Nanobody edits at a helix-and-loop site on Subtercola 2-phosphosulfolactate phosphatase

The target is 2-phosphosulfolactate phosphatase from Subtercola, possibly a single domain of the enzyme. Its site combines helical segments, which present aliphatic side chains among charged ones, with neighbouring loops that offer backbone groups and further charges. All structures and binding outcomes here are computed with a model, not measured.

Target sequence: MITPAPLAAQTNYQVRFGRGIDALQSVGAYADVVIWVDALPEPSGTDDLHEATGRRSANRGHDSHAHGWSELVGVPIIHADLTNRSAAAKWMLEKQVEAGDRVSVAVVAASDGVEDTLAAGSVIDALAALGIDFSSPEAAVVCASFTALKRAVGHLFSASIAGRALIAAHGEAGAQIVSDASGIDSQNSVVA

Starting nanobody (VHH, 125 residues): EVQLVESGGGVVQPGGSLRLSCAASGFTIDGEFMYWYRQAAGIERELIAYIVRGDVTAYVDSVKGRFTISRDNSENTMYLQMNSLRAEDTGLYYCARSLIRRTWLALRGEGIDHWGQGTLVTVSS

Computed backbone of the complex, before any changes:
């Protein structure tokens, strides 16, 4: 082939980082696994609040866009955030053992938002703790933002644009969603 | 000086169990990246299980579900519980430590700074 992988793909590194749906193709398609990070649900109507919380969990590739993403990318996509970051890292370690060699991962934040940036950083941090730490500069900066701000993540989630939107739309129920989403390692499983 | 001493090997019938120990000295095993390898006759030494930070464990497919790696930080000792043993499990078993925390290197047998002497496991009918 006479066309090398684009620089955005970060192919020299094991742990790679991108933002938004476009990064699924520009970064994710070149990796062995994608970890999609979407830390807070979108606001919805008042009758939909419990489903909005469940929809974040159900966004494990059931959406026709998410399903199409997996087909377009051609690699497994799993979902992670602050709540299950260590479970996601363990899953990656197991995949590396199953493969018998290095397995590359693209951590893709769903948006430019503070919540998705911190959650992605927390996933990268959890990977590094298990020795999956050959990170691109892009991944390393995002990881550093989480480690530097770790003690303030609850406040930063509630003060984020997405967090404020949830609270404005749903009041105390929205605040509870934000609080639950900021619970580091409060879950012990991954969503495929 | 860093030392790793394996024990617990022996002769066992297929379907049997053994527990291997790896007593460490000269460093504290808590939080360290520690590994079990095995070497059958005529075959390169292969990684079979490892335990890393937070006692997170991983296993190769050939032993998954049958072998359990663990460590007791108060005894500074790592263990390998081997159940449902098969003839192909016969070989020398080594514990190992790596200061290089890139776990994919261990899959290639690289990055290990200390090896134990090995303990022999024989599974014969």

Numbering is sequential along each chain and follows no antibody scheme. Initially, the binder's CDR2 lies against target K90, L93, V97, A129 and L130, while CDR3 reaches target Q96 and the loops at G100–R102 and G131–F134. Each trial modifies the best design so far, called the parent.

Trial 1. F33Y and T57V are made together. In CDR1, F33 rests against target L130 and G131, and in CDR2, the backbone of T57 hydrogen-bonds to target K90. Predicted affinity is lower than the parent's, and both edits are dropped. The variant has no reliable modelled pose, so neither the added hydroxyl at 33 nor the lost one at 57 can be singled out.

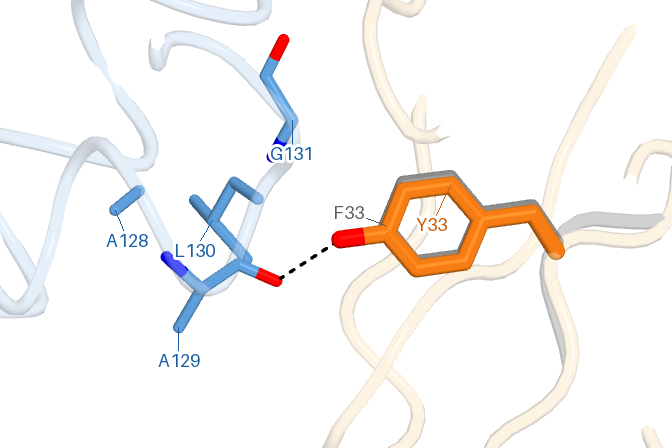
F33Y beside target A128, A129, L130 and G131, with the old side chain gray, the new one orange and target residues blue. The close-ups each come from a single predicted structure, whose polar contacts are dashed; the text follows the consensus of the predictions, so the two can differ.

Trial 2. G31N adds a side chain at a CDR1 position with no steady target contact. The edit is predicted to roughly preserve affinity, and the parent is retained. N31 also finds no lasting partner, which probably explains the tie.

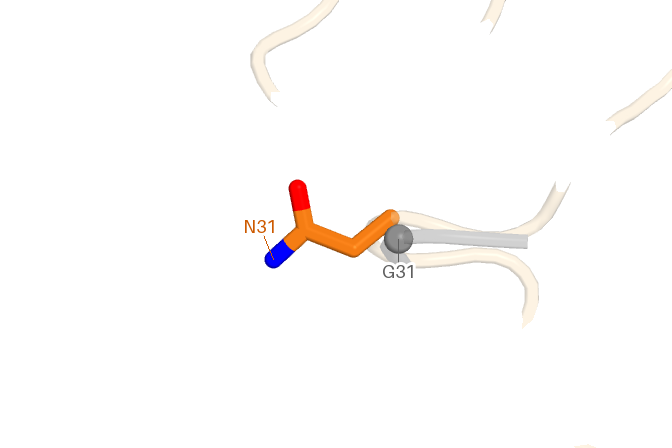
G31N, with no target residue near enough to draw.

Trial 3. A58V in CDR2 is paired with R101Y in CDR3. A58 contacts target L93, while R101 only grazes target G131 and D133. After these edits, the binder is expected to gain affinity, and it becomes the parent. V58 spans target L93, E94 and V97, whereas Y101 just brushes G131. Binder R53 trades packing against target A129 for a hydrogen bond to its backbone, and binder Y50 and V52 lose their packing against target L93 and L130, respectively. Fuller coverage of the helix by valine is a plausible benefit, but this trial does not separate the edits.

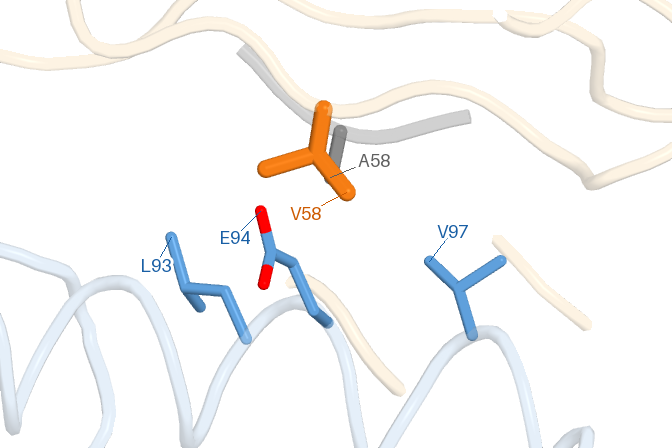
A58V beside target L93, E94 and V97.

Trial 4. Y59M replaces a CDR2 tyrosine in marginal contact with target V97. Against the parent, it is predicted to lose heavily on binding and is discarded. M59 cannot be placed with confidence. So slight an original contact does not explain the loss, although the tyrosine may support the binder's own structure.

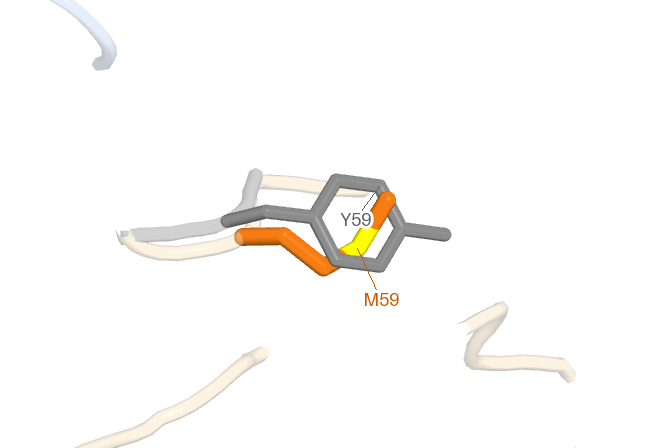
Y59M, with no target residue within drawing range.

Trial 5. Y59R puts a positive charge at the same position, where tyrosine skims target V97. Computed affinity is sharply down, and Y59 stays. Again no dependable pose emerges. The losses with both a neutral and a charged flexible side chain suggest that the tyrosine's shape matters.

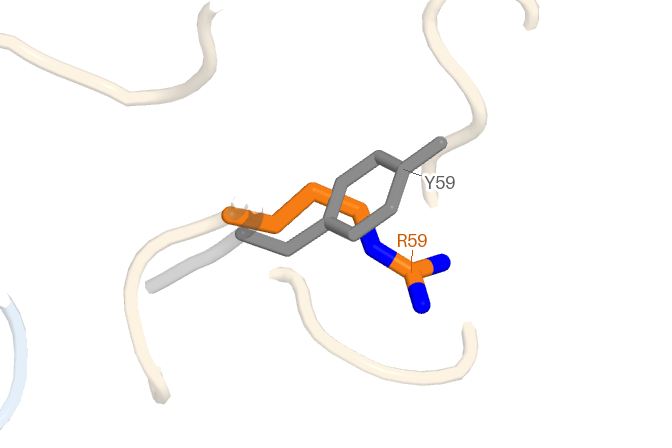
Y59R, with no target residue close enough to show.

Trial 6. V58Y and L107K alter CDR2 and CDR3. V58 covers target L93, E94 and V97, and L107 lies against target Q96, V97, G100 and D101. The variant's predicted affinity is far lower than the parent's, and it is set aside. Its pose is uncertain. Tyrosine may crowd the helix, lysine may replace leucine's packing poorly, or both.

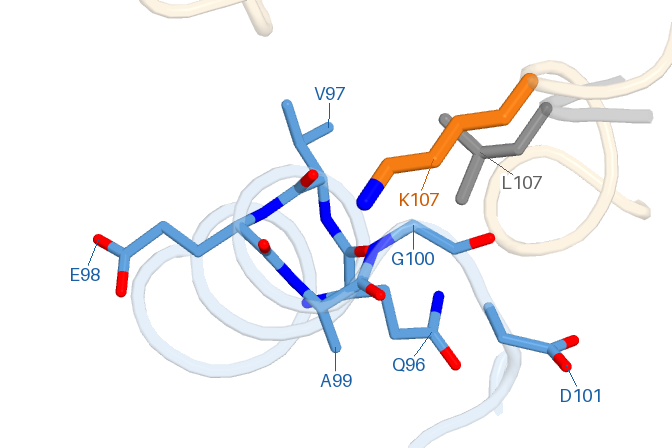
L107K, laid onto the parent's pose, beside target Q96 through D101.

Trial 7. Y50R changes a CDR2 residue that now only brushes target L93 and V97. The edit is predicted to reduce affinity greatly and is not kept. No trustworthy contacts are available for R50, but a long, charged side chain is plausibly a poor neighbour for these aliphatic residues.

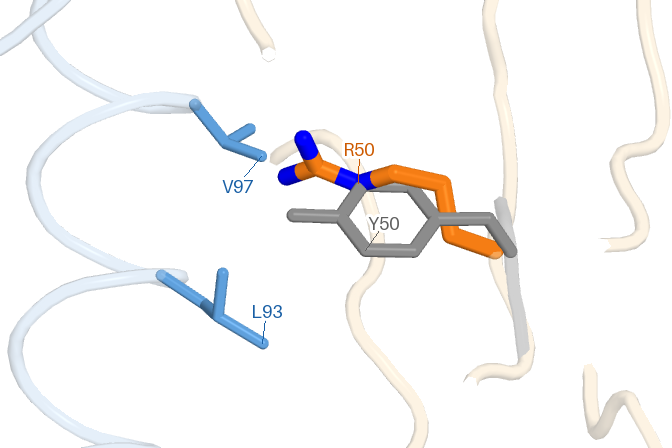
Y50R, laid onto the parent's pose, beside target L93 and V97.

Trial 8. W104D replaces a CDR3 tryptophan that leans on target R102. The binder shows a predicted gain in affinity over the parent, and the edit is carried forward. D104 keeps that contact and adds a salt bridge to the same arginine, the likely source of the gain. Binder Y50 and V52 regain their packing against target L93 and L130. Meanwhile, the binder's own R102 loses its salt bridge to target D133 and sits near the like-charged target R102.

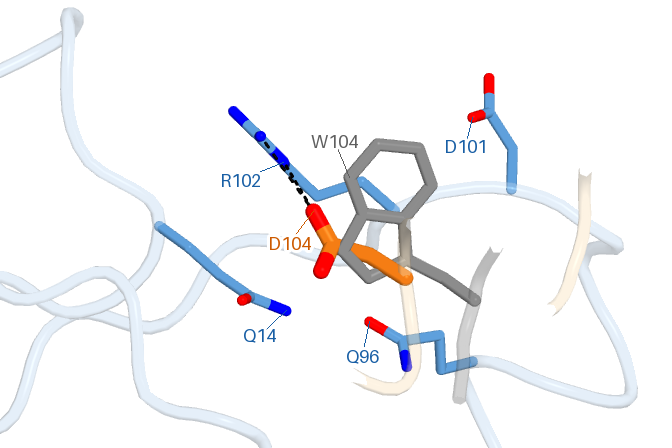
W104D beside target Q14, Q96, D101 and R102.

Trial 9. V52F in CDR2 is combined with T103M in CDR3. V52 contacts target L130. T103 sits against target L93 and G131, and hydrogen-bonds to Q96 and the G131 backbone. The pair is expected to lose to the parent on binding by a wide margin and is dropped. No reliable pose results. Methionine lacks threonine's hydrogen-bonding hydroxyl, and either larger side chain might overfill its space.

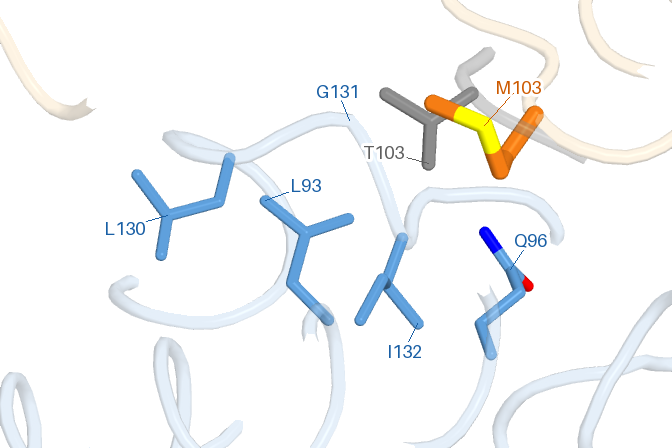
T103M, laid onto the parent's pose, beside target L93, Q96, L130, G131 and I132.

Trial 10. R53E in CDR2 accompanies the reversion D104W. R53 hydrogen-bonds to the backbone of target A129, and D104 pairs with target R102. Computed affinity falls steeply, so the parent stands. The variant cannot be positioned confidently. Losing the salt bridge probably contributes, given trial 8, but the share due to R53E is unknown.

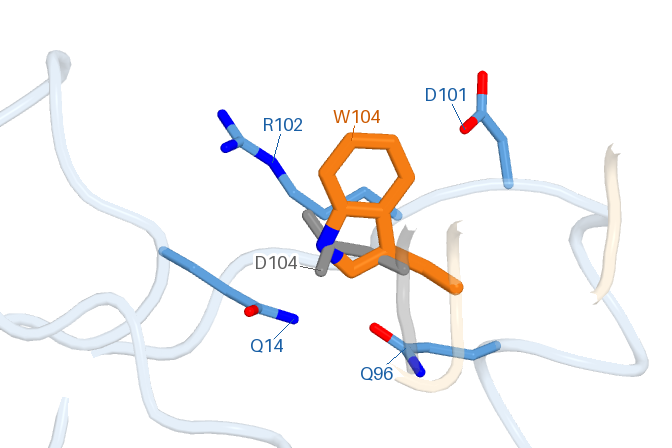
D104W beside target Q14, Q96, D101 and R102.

Trial 11. Y50H puts a smaller ring where tyrosine meets target L93 and V97. Predicted affinity is higher, and the variant becomes the parent. H50 only grazes those residues, while binder R53 regains packing against target A129. The contacts do not readily explain the gain. A compact ring may fit here more easily than tyrosine or arginine.

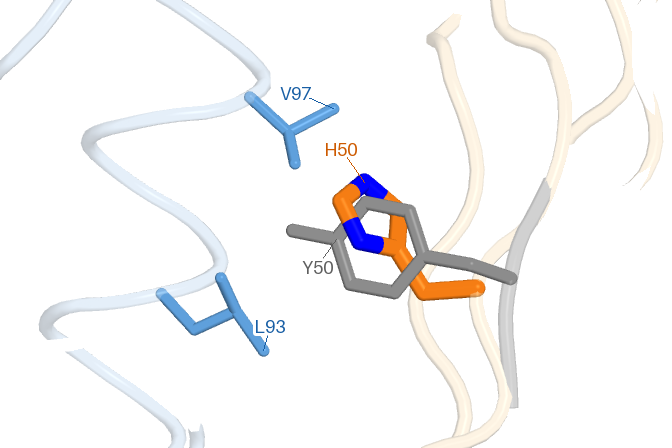
Y50H beside target L93 and V97.

Trial 12. R102S shortens the CDR3 arginine that rests on target F134 near target R102. Compared with the parent, it is predicted to reduce affinity and is rejected. S102 hydrogen-bonds to target D133, and binder R53 to the backbone of target A129. The lost F134 packing may outweigh both these bonds and the relief of charge repulsion.

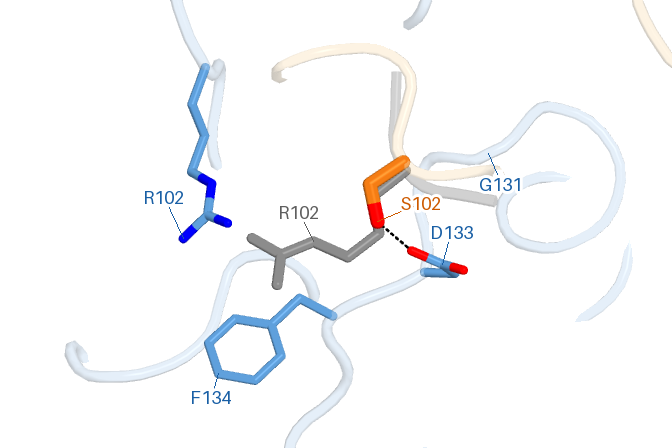
Binder R102S beside target R102, G131, D133 and F134.

Trial 13. R53E is now paired with the reversion Y101R. R53 lies against target A129, and Y101 skims target G131 and D133. After these edits, the binder is expected to gain affinity over the parent, and both are kept. E53 retains the A129 contact, while R101 lightly touches target A128, A129, G131 and D133. These small changes identify no cause, but they show that E53 is tolerated in a design that keeps D104.

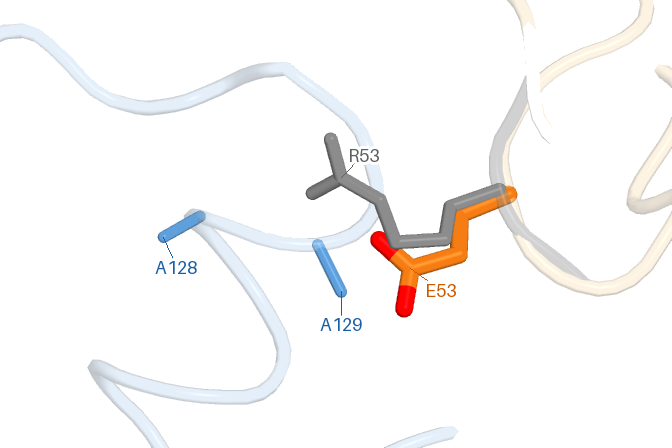
R53E beside target A128 and A129.

Trial 14. D104L and L107I both alter CDR3. D104 forms the salt bridge with target R102, and L107 contacts target Q96 and D101. Against the parent, the variant loses heavily on predicted binding and is discarded. Its pose is unresolved. Leucine cannot form the salt bridge, a likely cost, though isoleucine's different branching may also matter.

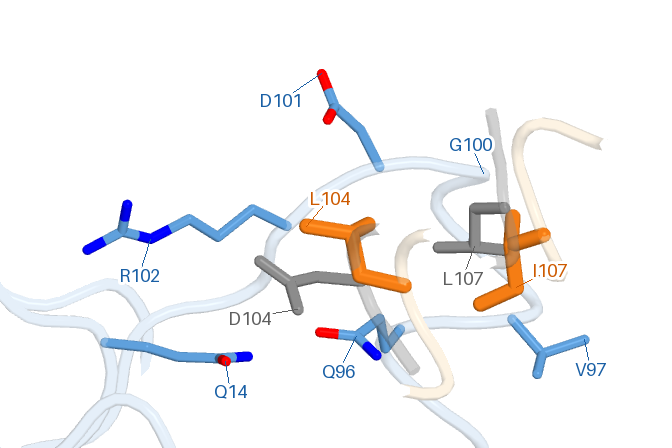
D104L and L107I beside target Q14, Q96, V97, G100, D101 and R102.

Trial 15. V58A is made with R101K. V58 covers target L93, E94 and V97, while R101 grazes target A128, A129, G131 and D133. Computed affinity is down, and the parent is retained. A58 keeps L93 and V97 but loses E94, and K101 brushes only G131 and D133. Binder T57 gains a backbone hydrogen bond to target K90, and binder L107 gains contact with target G100. Reduced helix coverage would agree with trial 3, although position 101 changes in both trials.

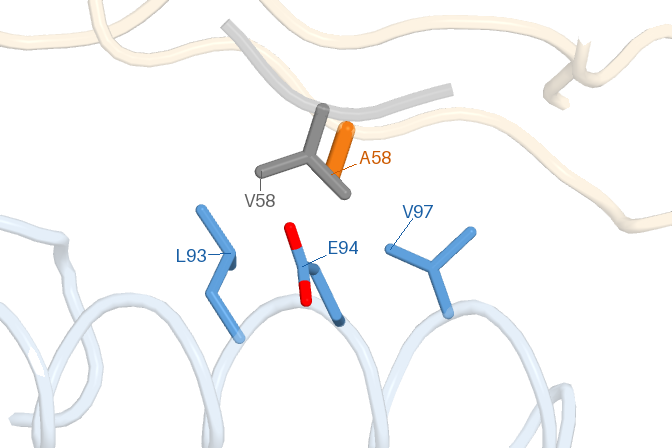
V58A beside target L93, E94 and V97.

The best design overall comes from trial 13 and carries Y50H, R53E, A58V and W104D. Its interface is modelled with confidence, and its predicted binding is far better than that of the starting nanobody.

Final sequence: EVQLVESGGGVVQPGGSLRLSCAASGFTIDGEFMYWYRQAAGIERELIAHIVEGDVTVYVDSVKGRFTISRDNSENTMYLQMNSLRAEDTGLYYCARSLIRRTDLALRGEGIDHWGQGTLVTVSS

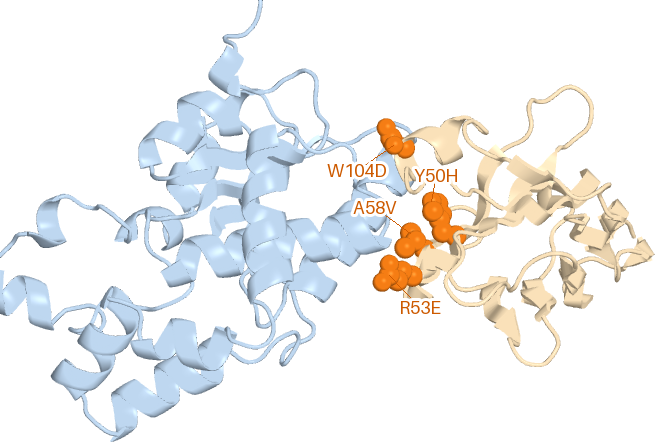
The final complex, with the target pale blue, the binder pale orange and the side chains that differ from the start as orange spheres.

Against this target's helices, the predictions favor mostly compact, nonpolar packing. Binder V58 and V60 cover the patch around target L93 and V97, while binder F33, V52 and V56 gather around target L130. At binder position 50, histidine is preferred to tyrosine, and arginine is strongly disfavored.

At the target's loops, the predictions favor matched charges and hydrogen bonds supported by packing. The clearest preference is for aspartate at binder position 104, facing target R102. Binder R108 pairs with target D101, though no edit tests it. Binder T103 hydrogen-bonds to target Q96 and G131, binder L107 lies against target Q96 and D101, and binder R102 is long enough to reach target F134.

The predictions argue against removing the acid at binder position 104, shortening binder R102 to serine, or replacing Y59 with a flexible side chain despite its slight contact. Bulkier residues at 52, 58 and 103 and substitutions at 107 also appear unfavorable, though that evidence comes only from paired edits.